# Mutations in a minibinder against an MmcQ/YjbR family protein

The target was an MmcQ/YjbR family DNA-binding protein.

Target sequence: MNATGEDARRYALSLPDTTEQFAWGMPIFRVGGKLFLTLPEEETSMAVRCPIIDRDELVVAEPAKFWIAPHEAGNAWVRARLAALDDRAELEAIIADSWRQAAPRHLLGDDE

Starting binder sequence: MEEIDEKIREIKIKILRKLIIKAKGNPEMEEAIEEILKDGVEEFTPQDAFIFADALGGDEEIDKLGEELVKALRER

The two are predicted to dock like this:
Amino acid sequence: MNATGEDARRYALSLPDTTEQFAWGMPIFRVGGKLFLTLPEEETSMAVRCPIIDRDELVVAEPAKFWIAPHEAGNAWVRARLAALDDRAELEAIIADSWRQAAPRHLLGDDE
Amino acid sequence: MEEIDEKIREIKIKILRKLIIKAKGNPEMEEAIEEILKDGVEEFTPQDAFIFADALGGDEEIDKLGEELVKALRER
Repeated sequence: MNATGEDARRYALSLPDTTEQFAWGMPIFRVGGKLFLTLPEEETSMAVRCPIIDRDELVVAEPAKFWIAPHEAGNAWVRARLAALDDRAELEAIIADSWRQAAPRHLLGDDE
Repeated sequence: MEEIDEKIREIKIKILRKLIIKAKGNPEMEEAIEEILKDGVEEFTPQDAFIFADALGGDEEIDKLGEELVKALRER
């Protein structure tokens, strides 16, 4: 898929209580005040929350799609190349997982 | 143009120095910021800085420097 920042923005804004702001020259997205998505590098990539163990596995398995930004090895975030994603379902799953990590408990429901 | 490159570097260093103060008590982040100051300032991007700042609780002074950095990069 040739995903774009517009694709990511549209999906992110479809999620509950999600807002877009511009900070430090890029679009950022928060849920309940917590950051879960940024679109750096003129919206050619995205940064999303990802537990370090899972992030490290993604980078090994799919290095064309995922990488760790310089200086961010200790941060639970991963970068993804939007144009390299397979399809819309993958794009949406990556964003939704990050949203779920940032969302306040009342938005996640009882099934966690 | 050469003056703008020096301005960009100066702003990045100011951000990093404020970030290291906020990173006291977080040895992993403190080490990461020290490495950037030592040999990584040129590769330090607004996205990198924003993620560090967000993780460390944010700061209005750092946000002002971040906006200055973006302005300087647009002028280059």

All structures were predicted, and every binding outcome was computed from their interfaces rather than measured.

## I15M

I15M came out far behind the starting design in the prediction. In binder helix 1, I15 had rested against the target's loop residue W24. The mutant could not be placed reliably on the target, so its contacts offered no explanation for the cost of exchanging one hydrophobic side chain for another.

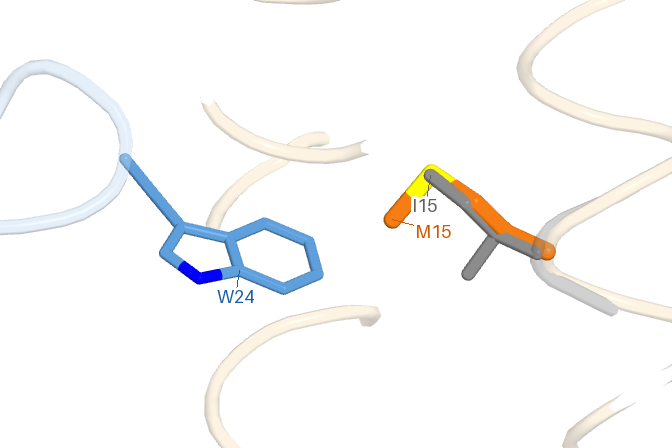
I15M is overlaid on the earlier design's pose beside target W24, with the old side chain gray, the new one orange and the target blue. In every panel, a dashed line is a polar contact in that particular model; the text counts only contacts that most of the models share.

## D54E/V70R/R74H

D54E/V70R/R74H was predicted to destabilize the complex. D54, in helix 3, had formed a salt bridge with target R30 and touched target L35. In helix 4, V70 had packed against target W24, and R74 had grazed target G25. No dependable binding mode emerged, and the loss could not be assigned to one mutation.

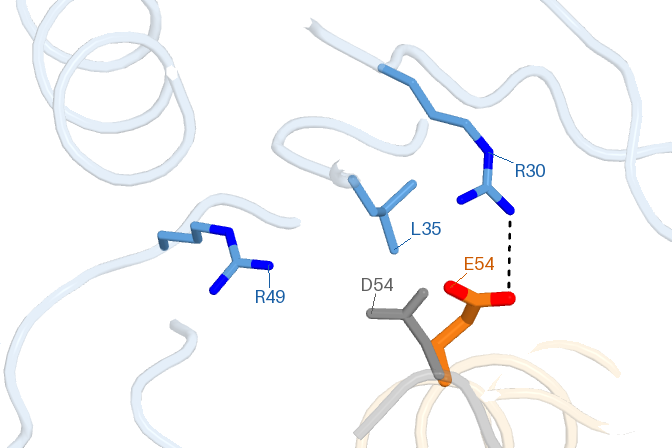
D54E is shown with target R30, L35 and R49.

## D54F

D54F fell behind the running best in the prediction, and its placement was uncertain. Phenylalanine cannot replace the carboxylate that paired with target R30, which suggested that charge was more useful here than extra hydrophobic surface near target L35.

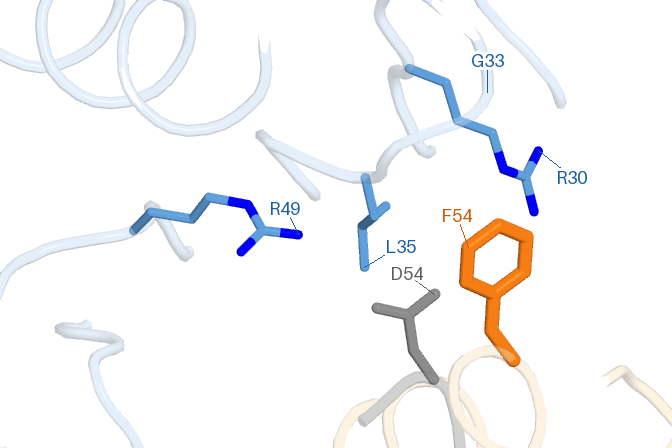
D54F is shown near target R30, G33, L35 and R49.

## F50Y/E67N

F50Y/E67N came out about level in the prediction and was not kept. In helix 3, Y50 retained the phenylalanine's contacts with target A23, W24, M26, I28 and L35, lost target T38 and added a hydrogen bond to target R30. N67 gave up the glutamate's hydrogen bond to the backbone of target W24, and binder I15 also lost its packing there. The gains and losses may have offset each other.

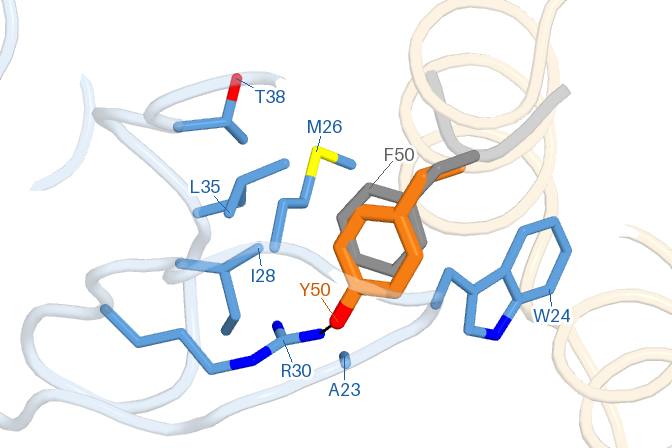
F50Y is shown among target A23, W24, M26, I28, R30, L35 and T38.

## Q47R/F52W/E67V

The prediction put Q47R/F52W/E67V behind the running best, without a trustworthy pose. In helix 3, Q47 had lain against target M26, P40 and R79, while F52 had only brushed target H71 and N75. Arginine may have been repelled by target R79, although the bulkier W52 and the loss of E67's hydrogen-bonding group could also have contributed.

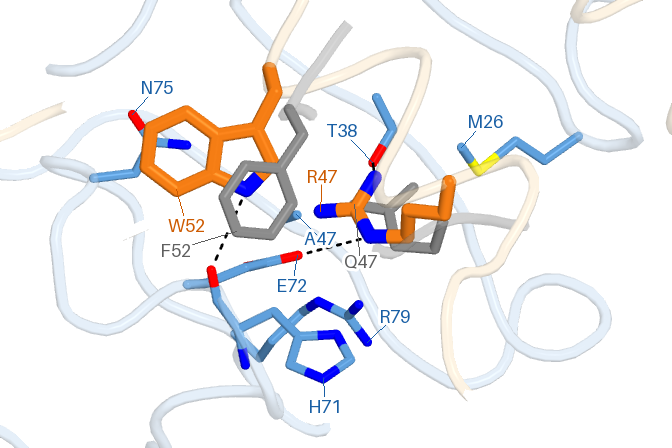
Q47R and F52W are shown with target M26, H71, N75 and R79.

## I51Y/I62E/G66V

I51Y/I62E/G66V was predicted to destabilize the complex severely. I51, in helix 3, had contacted target W77, while in helix 4, I62 had packed against target W24 and G66 had skimmed it. Added bulk or charge beside these tryptophans may have been hard to accommodate, but there was no reliable model in which to check.

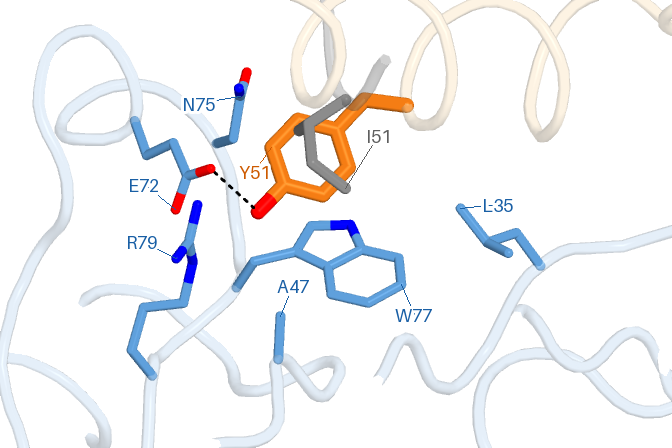
I51Y is shown with target L35, E72, W77 and R79.

## D63L/E67K

D63L/E67K came out behind in the prediction and could not be positioned with confidence. Both acidic helix 4 residues had hydrogen-bonded to target W24, E67 to its backbone. Neither replacement side chain accepts hydrogen bonds, a plausible reason for the decline.

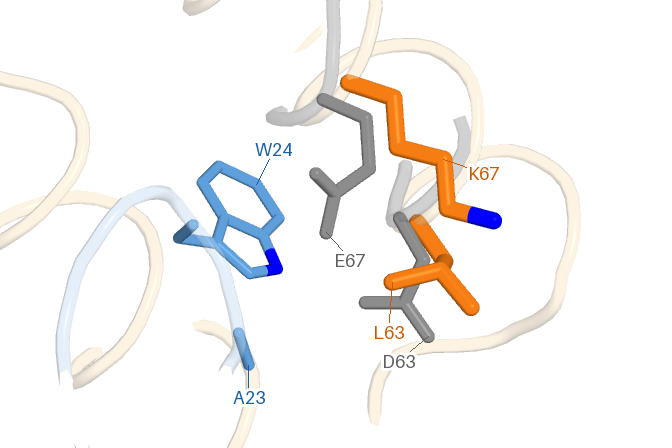
D63L and E67K are shown beside target A23 and W24.

## I36A/A49W/D54L

A less stable complex was predicted for I36A/A49W/D54L, with no settled binding mode. The mutations shortened a helix 2 side chain that had touched target H71, put a large ring where A49 had met target W24, and removed the charge paired with target R30. Any of these could have been responsible.

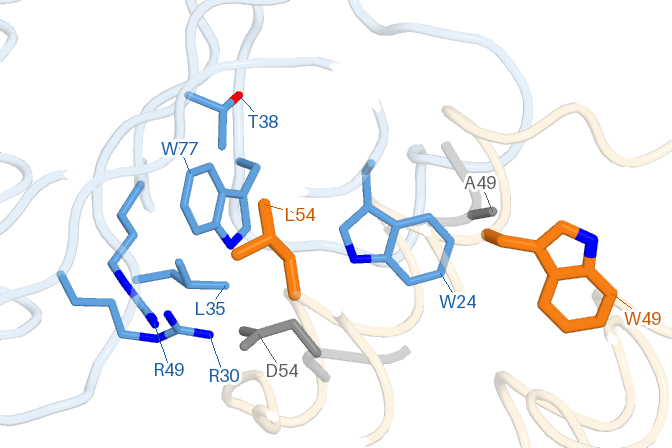
A49W and D54L are shown with target W24, R30, L35 and W77.

## E28D

E28D left predicted stability essentially unchanged, and the starting design remained the running best. Neither acid at this helix 2 position made a lasting target contact, consistent with the neutral result.

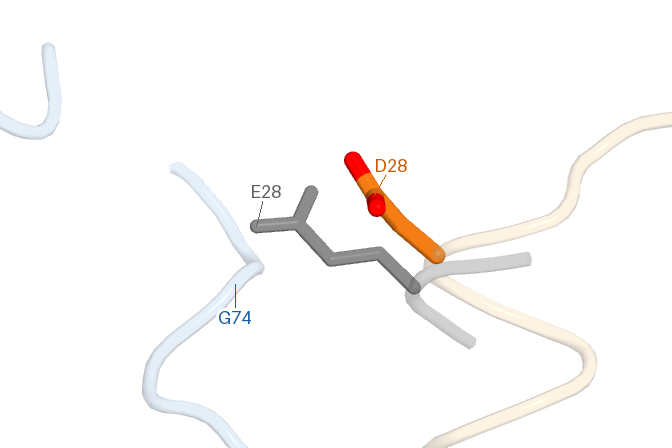
E28D is shown with target G74.

## A32S/Q47S

A32S/Q47S came out ahead in the prediction and became the running best. S47 kept the packing against target M26 and P40 and added a hydrogen bond to target R79, while S32, in helix 2, lightly touched target H71. At target W24, binder A53 gained contact and binder I15 lost it. A short hydroxyl side chain may have suited the space beside R79, though neither mutation was tested alone.

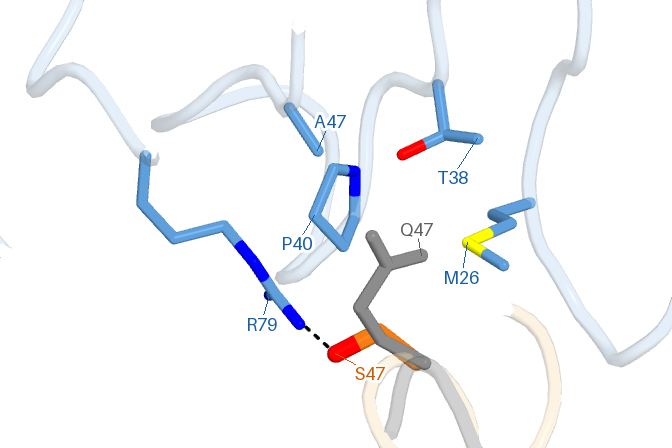
Q47S is shown with target M26, T38, P40 and R79.

## F50W/D63G

F50W/D63G dropped far behind the new running best in the prediction and yielded no credible pose. F50 had been surrounded by target A23, W24, M26, I28 and L35, a site that tryptophan may have overfilled. D63 had only grazed target W24 in this background, but glycine could have loosened helix 4.

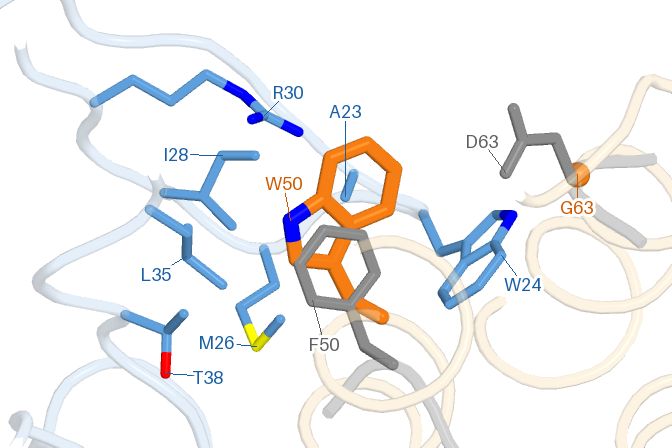
F50W and D63G are shown with target A23, W24, M26, I28 and L35.

## S47L/G66W

S47L/G66W was predicted to destabilize the complex greatly, leaving its geometry unresolved. Leucine removed the hydroxyl that had bonded to target R79, and tryptophan probably needed more room than G66 had occupied next to target W24.

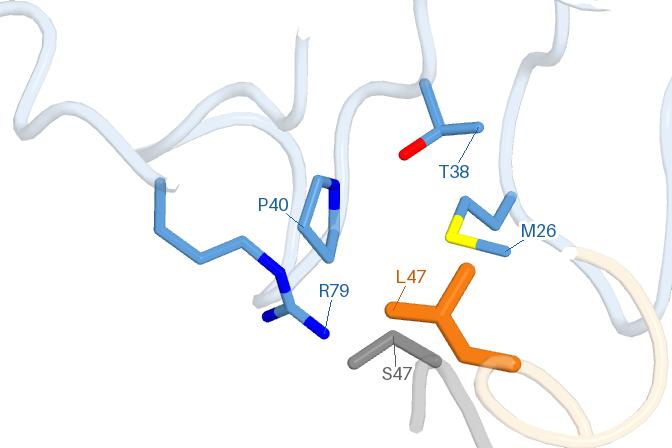
S47L is shown near target M26, T38, P40 and R79.

## S32Q/D54E

In the prediction, S32Q/D54E finished behind the running best. E54 preserved both the salt bridge to target R30 and the contact with target L35, while Q32 made only glancing contact with target H71, G74 and N75. Binder I15 regained its packing on target W24 as binder A53 lost its own. These small shifts did not clearly explain the result.

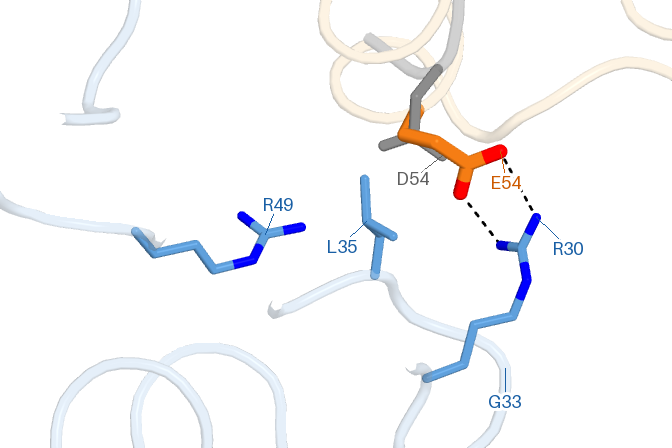
D54E is shown beside target R30, G33, L35 and R49.

## S32Y/S47Y/E67M

S32Y/S47Y/E67M came out far behind in the prediction, with no reliable placement. It replaced the side chains that had hydrogen-bonded to target R79 and the backbone of target W24. Crowding by the tyrosines, particularly among target M26, P40 and R79, was another possible cause.

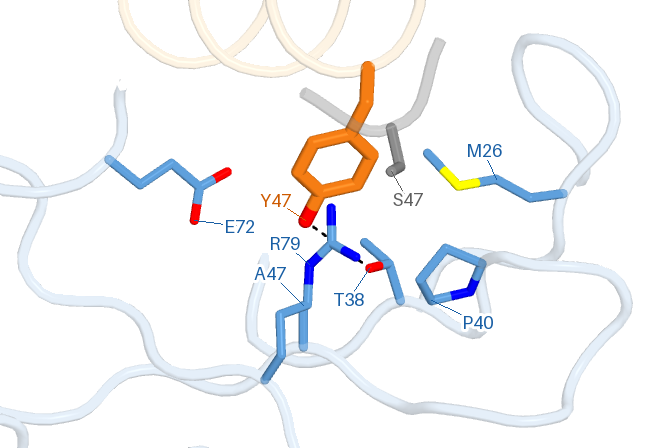
S47Y is shown with target M26, P40, E72 and R79.

## G40D/D48Q/I51L

G40D/D48Q/I51L was predicted to stabilize the complex substantially and was carried forward. In helix 2, where glycine had made no steady contact, D40 packed against target H71 and hydrogen-bonded to it. In helix 3, D48 had formed a salt bridge with target R79 but had also sat near the like charge of target E72. Neutral Q48 gave up that bridge and hydrogen-bonded to E72 and the backbone of target P70, probably relieving repulsion.

L51 maintained the contact with target W77. Binder I15 again replaced binder A53 against target W24, and binder F50 lost contact with target A23. This mutant alone did not separate the contributions of the three mutations.

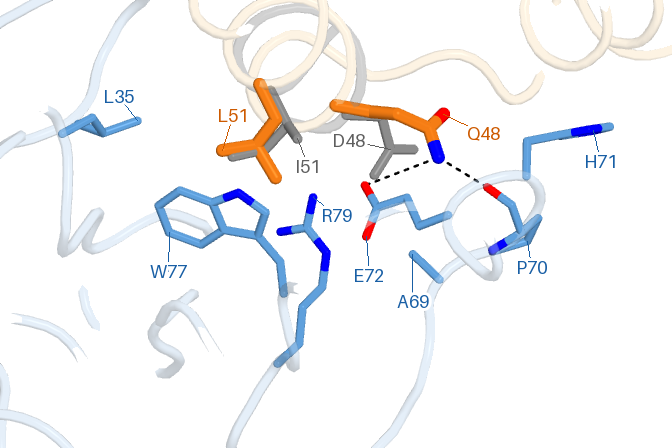
D48Q and I51L are shown with target P70, H71, E72, W77 and R79.

## D40T/Q48M/D63N

D40T/Q48M/D63N came out behind the updated running best in the prediction. T40 and N63 preserved the hydrogen bonds to target H71 and W24, respectively. M48 lay against target H71 and E72 but lacked glutamine's hydrogen bonds. Their loss was a plausible cause, although it was not isolated. New contacts from binder E43 to target H71 and from binder A53 to target W24 did not compensate.

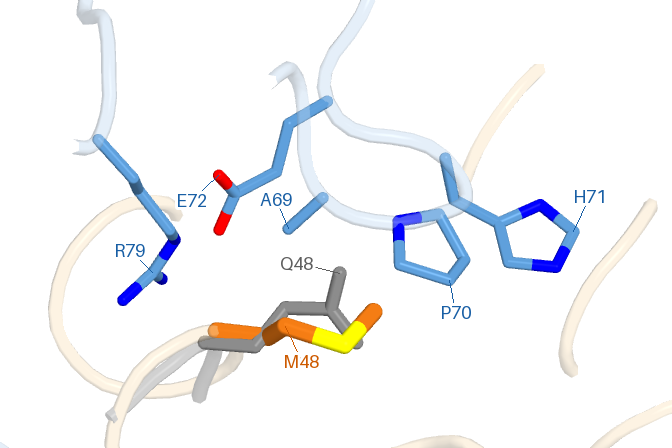
Q48M is shown beside target A69, P70, H71, E72 and R79.

## L51I

The reversion L51I was predicted to destabilize the complex sharply. Both isomers packed against target W77, but with isoleucine, binder Q48 lost its hydrogen bond to target E72. Leucine therefore mattered in this background, perhaps because branching farther from the backbone let helix 3 settle better against the target.

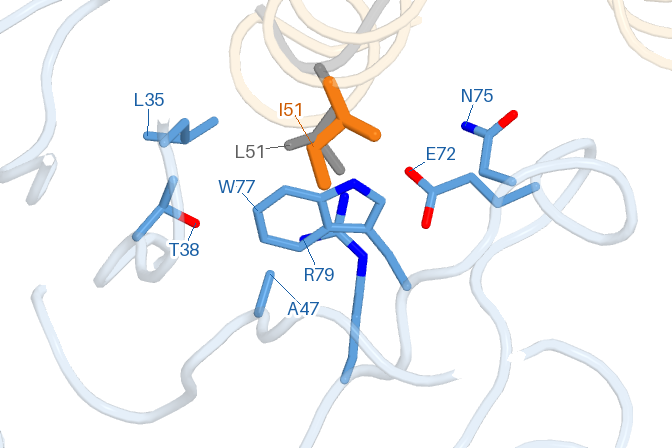
L51I is shown with target L35, E72, W77 and R79.

## A49G

A49G moved ahead in the prediction and was retained. Removing the methyl group left this helix 3 position only brushing target W24, while binder P46 gained packing against that tryptophan and binder F50 recovered target A23. The smaller residue may have allowed its neighbors to fit more closely.

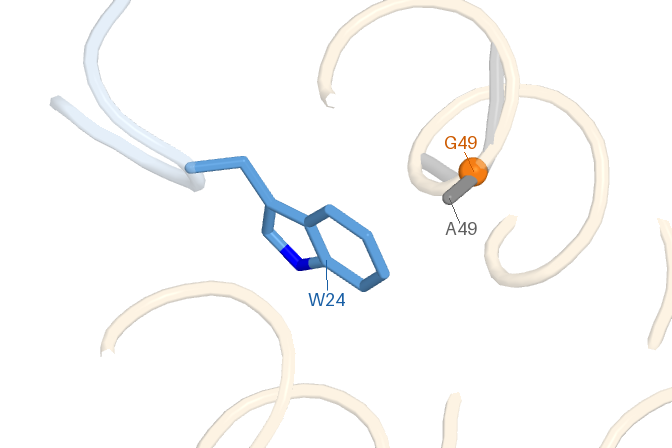
A49G is shown beside target W24.

## A32S/G40D/Q47S/D48Q/A49G/I51L

The best design overall combined these six mutations and came out far ahead of the start in the prediction, with a confidently modelled interface.

Final binder sequence: MEEIDEKIREIKIKILRKLIIKAKGNPEMEESIEEILKDDVEEFTPSQGFLFADALGGDEEIDKLGEELVKALRER

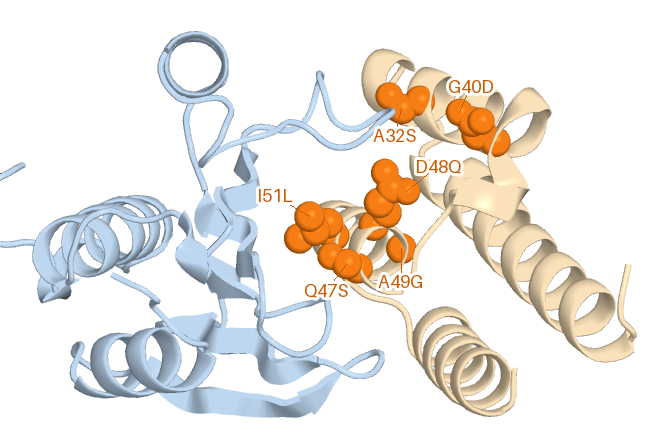
The final complex is shown with the target pale blue, the binder pale orange and the side chains that differ from the start as orange spheres.

The predictions favored a binder that surrounded target W24 with nonpolar side chains (I15, P46, F50, I62 and V70) and hydrogen-bond partners (D63 and E67), with glycine at position 49. On the target's strands, they favored phenylalanine at binder position 50, though tyrosine appeared tolerated, along with leucine at 51 against target W77 and aspartate at 54 opposite target R30. Polar side chains completed the preferred interface: a small serine at 47 for target R79, a neutral glutamine at 48 for target P70 and E72, and a hydrogen-bonding residue at 40 that joined I36 against target H71.

Single mutations in the binder argued against methionine at 15, phenylalanine at 54 and a return to isoleucine at 51. With less certainty, because they were tested only in combinations, the predictions also disfavored bulky replacements at 47, 49 and 66, tryptophan at 50, methionine at 48, and charges at 62 or 70.